# Interface mutations in a minibinder against a GK1464-like domain-containing protein

The target was a GK1464-like domain-containing protein from Bacillaceae.

Target sequence: MEYLSRNEILNELQTSLPEYIEKFDLDSIGIFEEHGEGDRYYLGYTVSKDEKTYHIHLPYTKSEEGSLTPLGNEWTVETDEPNNEDRRGFDSLESVFEQI

Starting binder sequence: HMNRAAIRRDLEIAARLKLGESRTFLLDGRRVEVRAVEINGRPFHPIQIGNRSFYLIDLVERGIRPFESVLRR

All structures and binding outcomes described here were computed, and none was measured.

## The binder's third and fourth strands and their connecting loop

After Tyr55His, the predicted affinity for the target was about the same, and the starting design remained the incumbent, or best design so far. The mutation put a smaller, more polar ring on the binder's fourth strand. Neither sequence could be placed reliably on the target, so their contacts could not be compared.

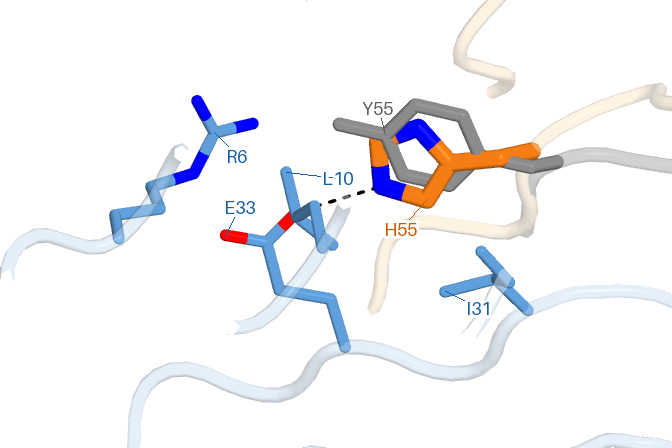
Tyr55His, with the old side chain in gray, the new one in orange, and target residues Arg6, Leu10, Ile31 and Glu33 in blue. The close-ups each come from a single predicted structure, whose polar contacts are dashed; the discussion ignores those that don't recur across predictions.

Carrying Phe44Asn/Arg52Tyr, the binder was predicted to attach less firmly. This candidate removed a hydrophobic ring from the third strand and a positive charge from the fourth. With its position on the target still uncertain, no contact could explain the decline.

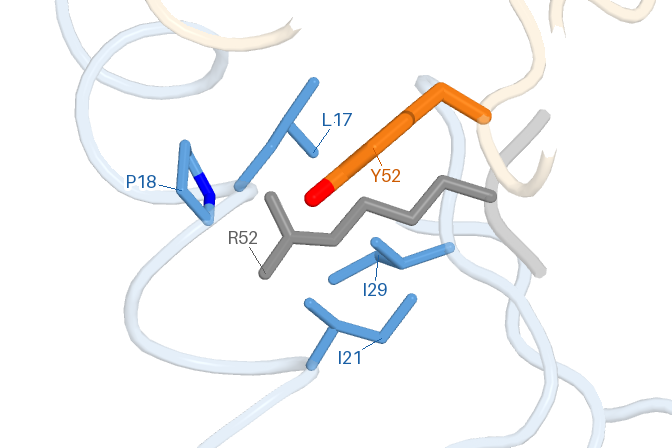
Arg52Tyr near target Leu17, Pro18, Ile21 and Ile29, with the old binder superimposed on the new pose.

Asn51His lowered predicted binding. A bulkier ring replaced the small amide in the binder loop leading into the fourth strand, but the modelled complex was too uncertain to show why this mattered.

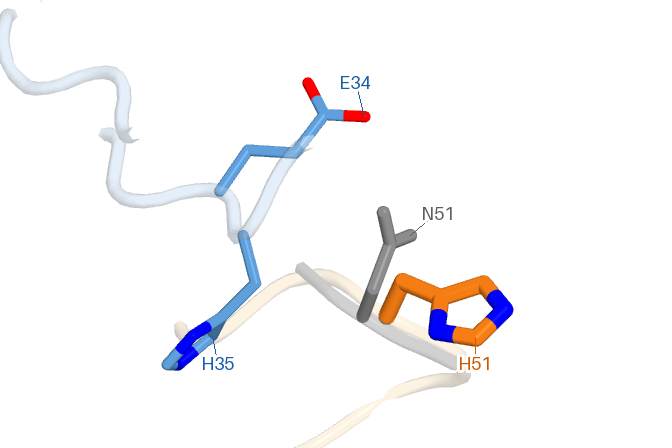
Asn51His beside target Glu34 and His35.

Asn51Asp left the design a weaker binder in the predictions. Aspartate nearly preserved the shape of asparagine while adding a negative charge, although again there was no dependable interface in which to interpret the change.

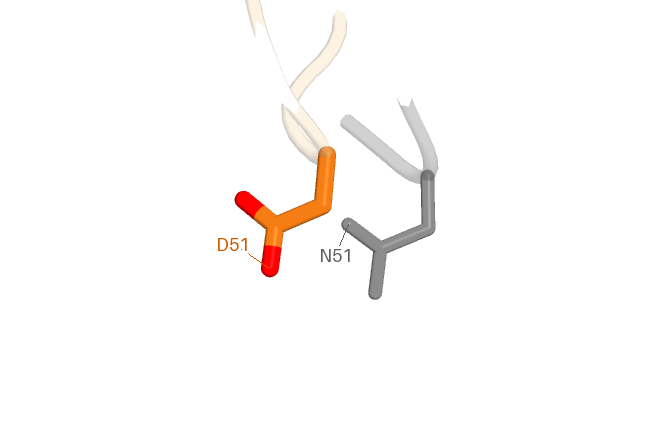
Asn51Asp, with the old binder overlaid on the new pose and no target residue near enough to draw.

With Pro46Glu, the modelled interaction was strongly favoured, and this candidate became the incumbent. The binder now had a well-defined position, with its fourth strand paired against a target strand. The new Glu46, on the third strand, lay near the like-charged target Glu33, so attraction by the side chain was an unlikely explanation. Proline lacks a backbone amide hydrogen and fits poorly within sheets, and its removal may have let the binder's strands form properly.

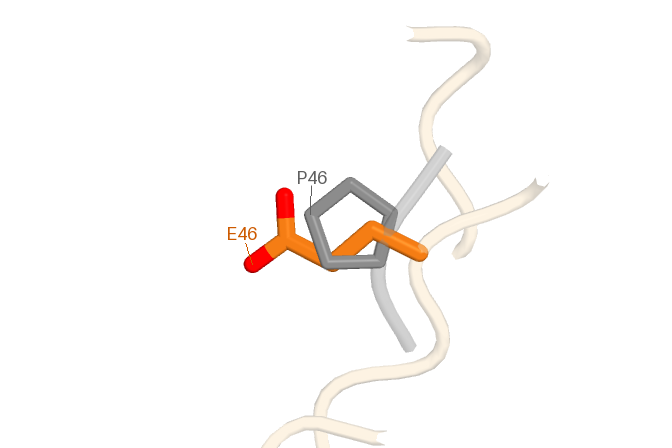
Pro46Glu, with no target residue close enough to be shown.

## The paired strand and its flanking contacts

After Tyr55Phe/Arg62Pro, the computed affinity was essentially unchanged. Binder Tyr55 had hydrogen-bonded to target Arg6 and Glu33, packed against Ile31 and Glu33, and paired its backbone with Ile31. Phenylalanine kept all but the side-chain hydrogen bonds. In the binder's second helix, Pro62 rested against target Ser28, whereas Arg62 had bonded to the backbone of target Asp27. The tyrosine hydroxyl thus appeared dispensable, unless the two mutations offset each other.

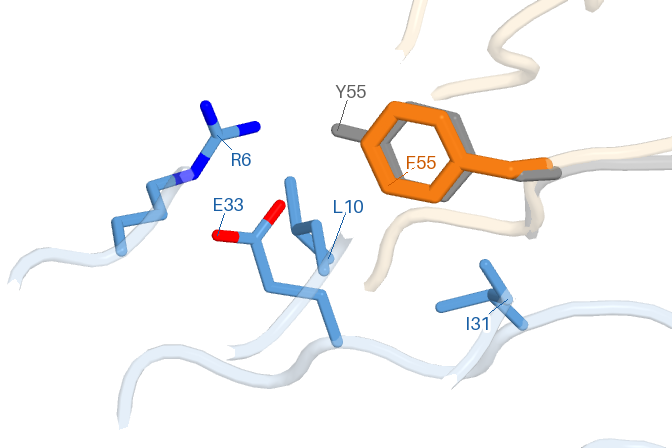
Tyr55Phe among target Arg6, Leu10, Ile31 and Glu33.

Carrying Tyr55Gln/Ser69Asp, the binder was expected to attach far less firmly. Gln55 retained its contacts with target Ile31 and bonded to Gln14, but gave up Arg6 and Glu33. Binder Phe44 also came away from target Leu17 and Ile31. Asp69 contacted target Thr53 just as serine had, which pointed to the missing ring as a cause without excluding the added charge.

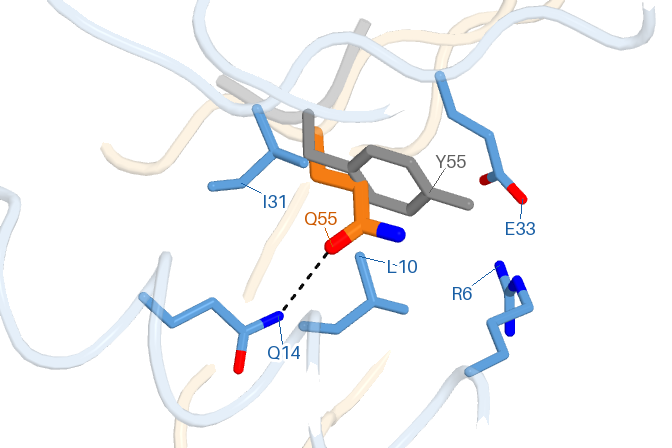
Tyr55Gln with target Arg6, Leu10, Gln14, Ile31 and Glu33.

Ile39Asn reduced modelled binding. Ile39, on the binder's second strand, had lain against Leu10 and Gln14 of a target helix. Asparagine traded that packing for hydrogen bonds to Asn11 and Gln14, while binder Asn40 and Phe44 also lost some packing. The new polar bonds apparently could not replace a nonpolar contact with the helix.

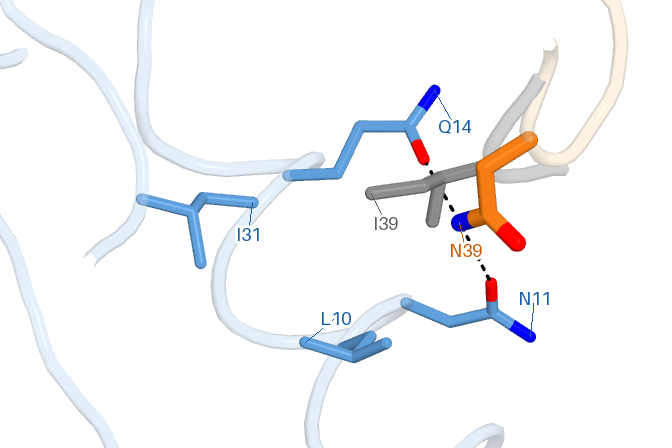
Ile39Asn beside target Leu10, Asn11, Gln14 and Ile31.

Met2Pro/Arg62Phe gave a binder predicted to be about as good as the incumbent, and was not retained. Binder position 2, in a loop, made no persistent target contact in either form. Phe62 exchanged the arginine's hydrogen bond to the target Asp27 backbone for packing against Ser28.

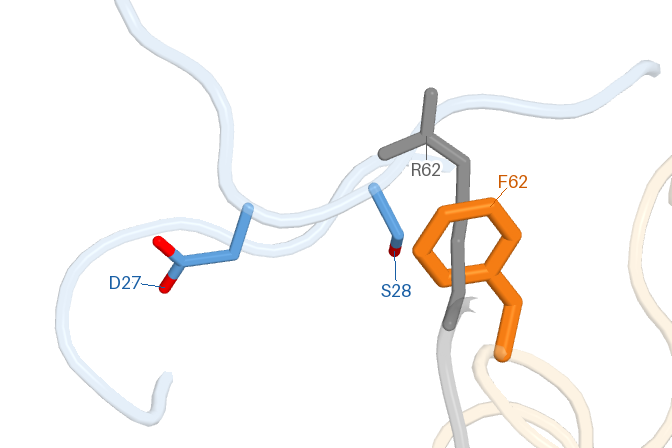
Arg62Phe near target Asp27 and Ser28, with the old binder superimposed on the new pose.

With Tyr55Ile, the computed interaction was disfavoured. Isoleucine kept the backbone pairing with target Ile31 and packed against Leu10 and Ile31, but no longer reached Arg6 or Glu33. Because this mutation stood alone, it suggested that a hydrophobic, strand-compatible residue was insufficient here and that the reach and flat face of the ring mattered.

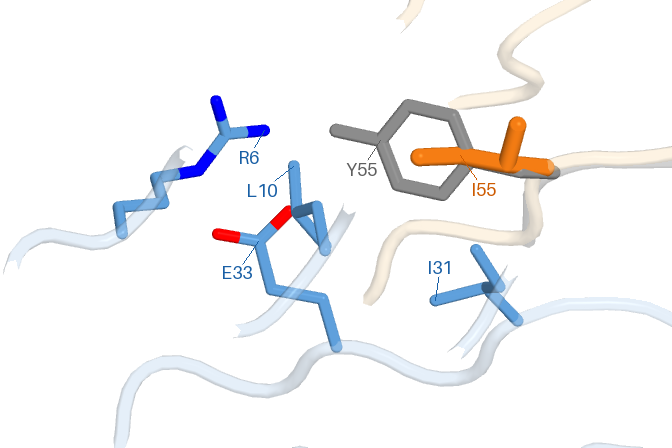
Tyr55Ile among target Arg6, Leu10, Ile31 and Glu33.

After Leu27Val/Arg62Phe, the predicted affinity was higher, and both mutations joined Pro46Glu in the incumbent. Binder position 27, on the first strand, had no lasting target contact before or after. Phe62 packed against target Asp27 and Ser28 in place of the arginine's hydrogen bond, and binder Ser69 gained a bond to target His55, although Phe44 lost touch with target Ile31. Since Arg62Phe had brought no gain alongside Met2Pro, the benefit could have come from Val27 acting within the binder or from the combination.

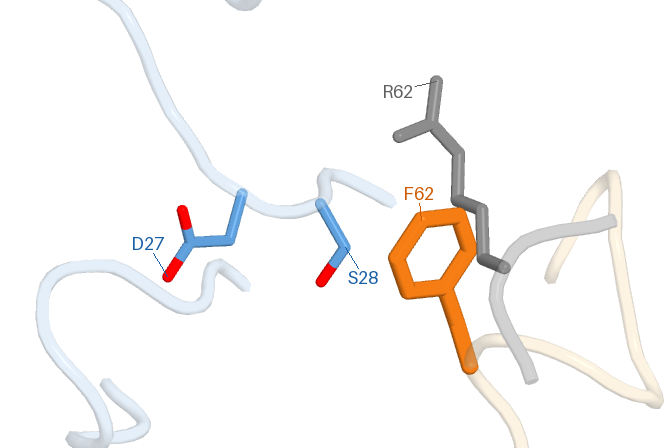
Arg62Phe in the Leu27Val/Arg62Phe candidate beside target Asp27 and Ser28, with the old binder overlaid on the new pose.

Carrying Tyr55Pro, the binder was predicted to attach much less firmly and could no longer be positioned reliably. Proline removed the aromatic ring and could not donate a backbone hydrogen bond, which probably disrupted the strand pairing at target Ile31.

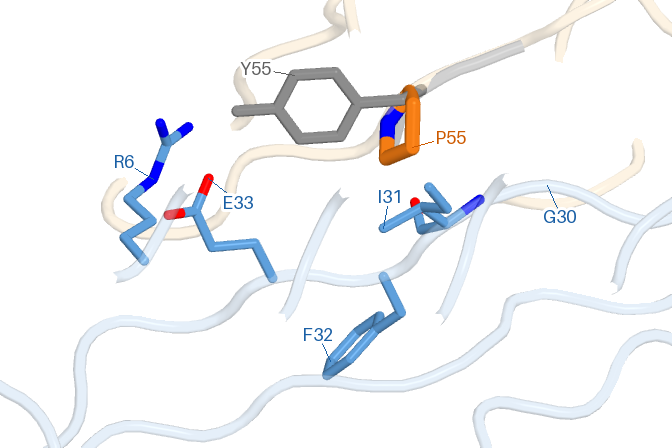
Tyr55Pro superimposed on the earlier design's pose, with target Arg6 and Gly30 through Glu33.

Ser53Asn/Tyr55Leu sharply lowered computed binding. Both binder positions kept their backbone pairing, and Asn53 added a hydrogen bond and packing with target Glu33. Leu55, like isoleucine, contacted target Leu10 and Ile31 but lost Arg6 and Glu33. The result was consistent with a need for the ring, though the share due to Asn53 could not be separated.

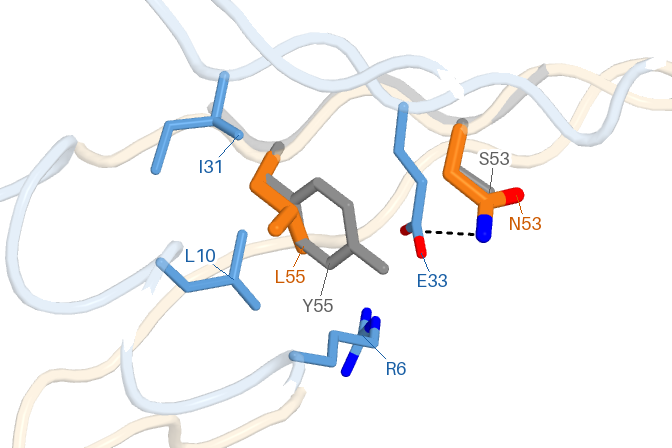
Ser53Asn/Tyr55Leu with target Arg6, Leu10, Ile31 and Glu33.

## The face against the target helix

Ile39Ala/Arg42Leu left a weaker binder in the predictions. Binder Ile39 had covered target Leu10 and Gln14, while Arg42 had both bonded to and packed against Gln14. The binder now shifted, with Ala39 meeting target Arg6, Asn7 and Leu10, and Leu42 meeting Leu10. Binder Asn40 lost its hold on target Asn11, and binder Arg35 approached the like-charged target Arg6. Together, the original side chains seemed to keep the binder in register along the helix.

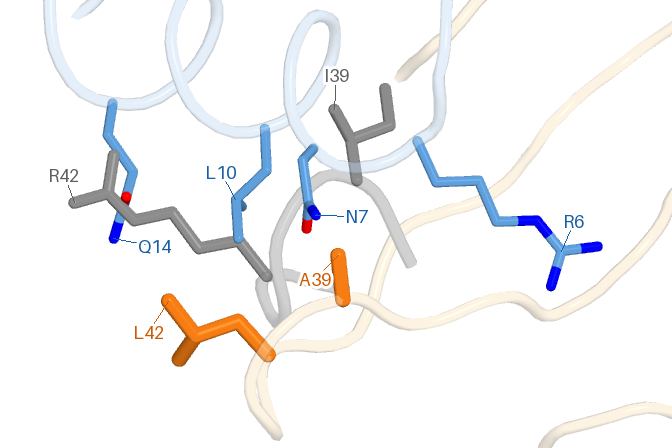
Ile39Ala/Arg42Leu near target Arg6, Asn7, Leu10 and Gln14, with the old binder overlaid on the new pose.

With Asn40Tyr/Arg73His, the modelled interaction was largely unaffected, and the incumbent stood. Tyr40 lost the hydrogen bond to target Asn11 but packed against Asn7 and Asn11. At the binder's C terminus, His73 only grazed target Asp80 and Pro82, whereas arginine had bonded to the Thr79 backbone. Neither lost bond appeared essential.

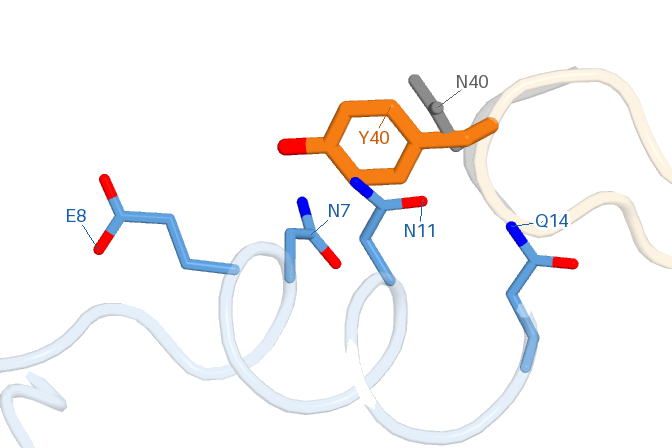
Asn40Tyr beside target Asn7, Glu8, Asn11 and Gln14.

After Ile39Glu/Arg72Tyr, the expected affinity was far lower. Glu39 still lay against target Leu10 but exchanged its packing with Gln14 for a hydrogen bond from its own backbone, and binder Phe44 lost target Leu17. Tyr72 met target Pro82, replacing a marginal contact with Asp80. The decline came despite a new salt bridge between binder Glu46 and target Arg6. Placing a charge against Leu10 was a plausible cause, in keeping with Ile39Asn, but Tyr72 may also have contributed.

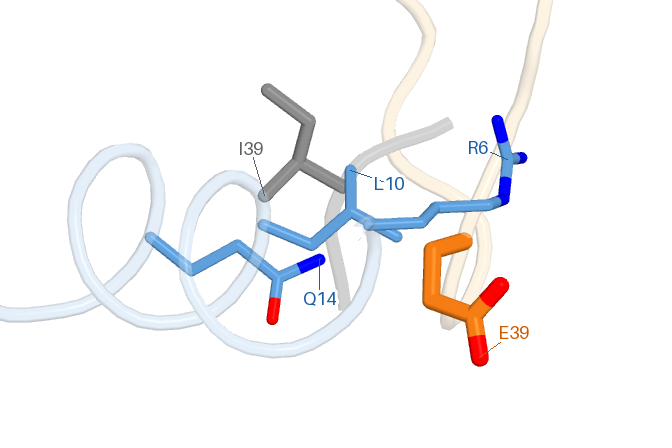
Ile39Glu near target Arg6, Leu10 and Gln14, with the old binder superimposed on the new pose.

## The binder's connecting loop and second helix

Carrying Asn51Leu, the binder was predicted to attach about as firmly as before, and the mutation was not kept. Leucine lost the side-chain hydrogen bond to the backbone of target His35 but preserved the backbone pairing and packing there. Binder Arg42 also gained a bond to the target Gln14 backbone. The amide at position 51 therefore seemed unnecessary in this setting.

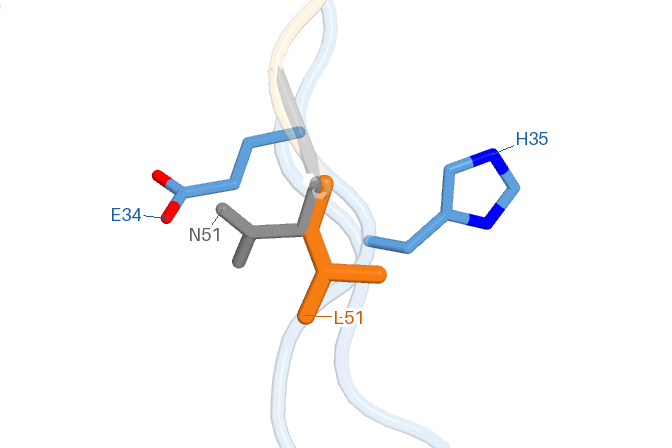
Asn51Leu beside target Glu34 and His35.

Pro66Val raised predicted binding and entered the incumbent. Pro66, in the binder's second helix, had made no consistent target contact, and valine only brushed target Thr46. The larger change was at binder Phe62, which gained packing against target Ile29, Thr46 and Val47. The benefit was probably indirect, with the replacement of proline allowing the helix to seat this ring more fully.

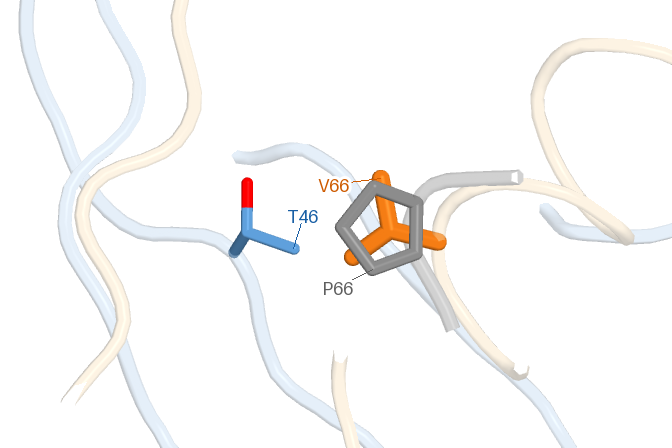
Pro66Val beside target Thr46.

## What the target favoured

The best design overall carried Leu27Val/Pro46Glu/Arg62Phe/Pro66Val and was predicted to bind far better than the starting sequence.

Final binder sequence: HMNRAAIRRDLEIAARLKLGESRTFLVDGRRVEVRAVEINGRPFHEIQIGNRSFYLIDLVEFGIRVFESVLRR

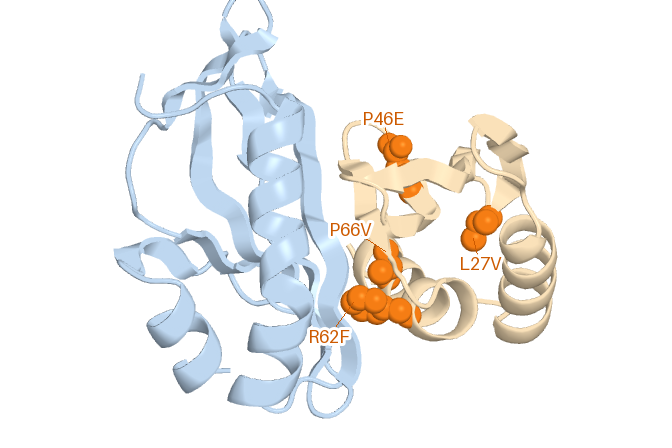
The final complex, with the target in pale blue, the binder in pale orange and the side chains that differ from the start as orange spheres.

The predictions favoured a binder whose backbone at positions 51, 53 and 55 paired with target His35, Glu33 and Ile31, respectively. Position 55 was best served by an aromatic ring, tyrosine or apparently phenylalanine. On the same strand, binder Phe54 packed against target Phe32, Thr46 and His55, and Arg52 formed salt bridges with target Glu34 and Glu78.

On one flank, the models favoured hydrophobic isoleucine at binder position 39 against target Leu10 and Gln14, accompanied by Arg42 and Phe44 along that helix. On the other, they favoured Phe62 against the target strands, in combination with Val27 and Val66. Binder Arg65, Arg72 and Arg73 formed salt bridges with the acidic target residues Glu51, Asp80, Glu78 and Asp86, although their individual value was not isolated. Binder loop positions 40 and 51 tolerated tyrosine and leucine, respectively.

The predictions argued against proline at binder positions 46, 55 and 66, against aliphatic or amide side chains at 55, and against polar, acidic or very small residues at 39, with some of this evidence coming from paired mutations. Added hydrogen bonds or salt bridges did not rescue predicted binding in candidates that gave up the original packing at positions 39 or 55.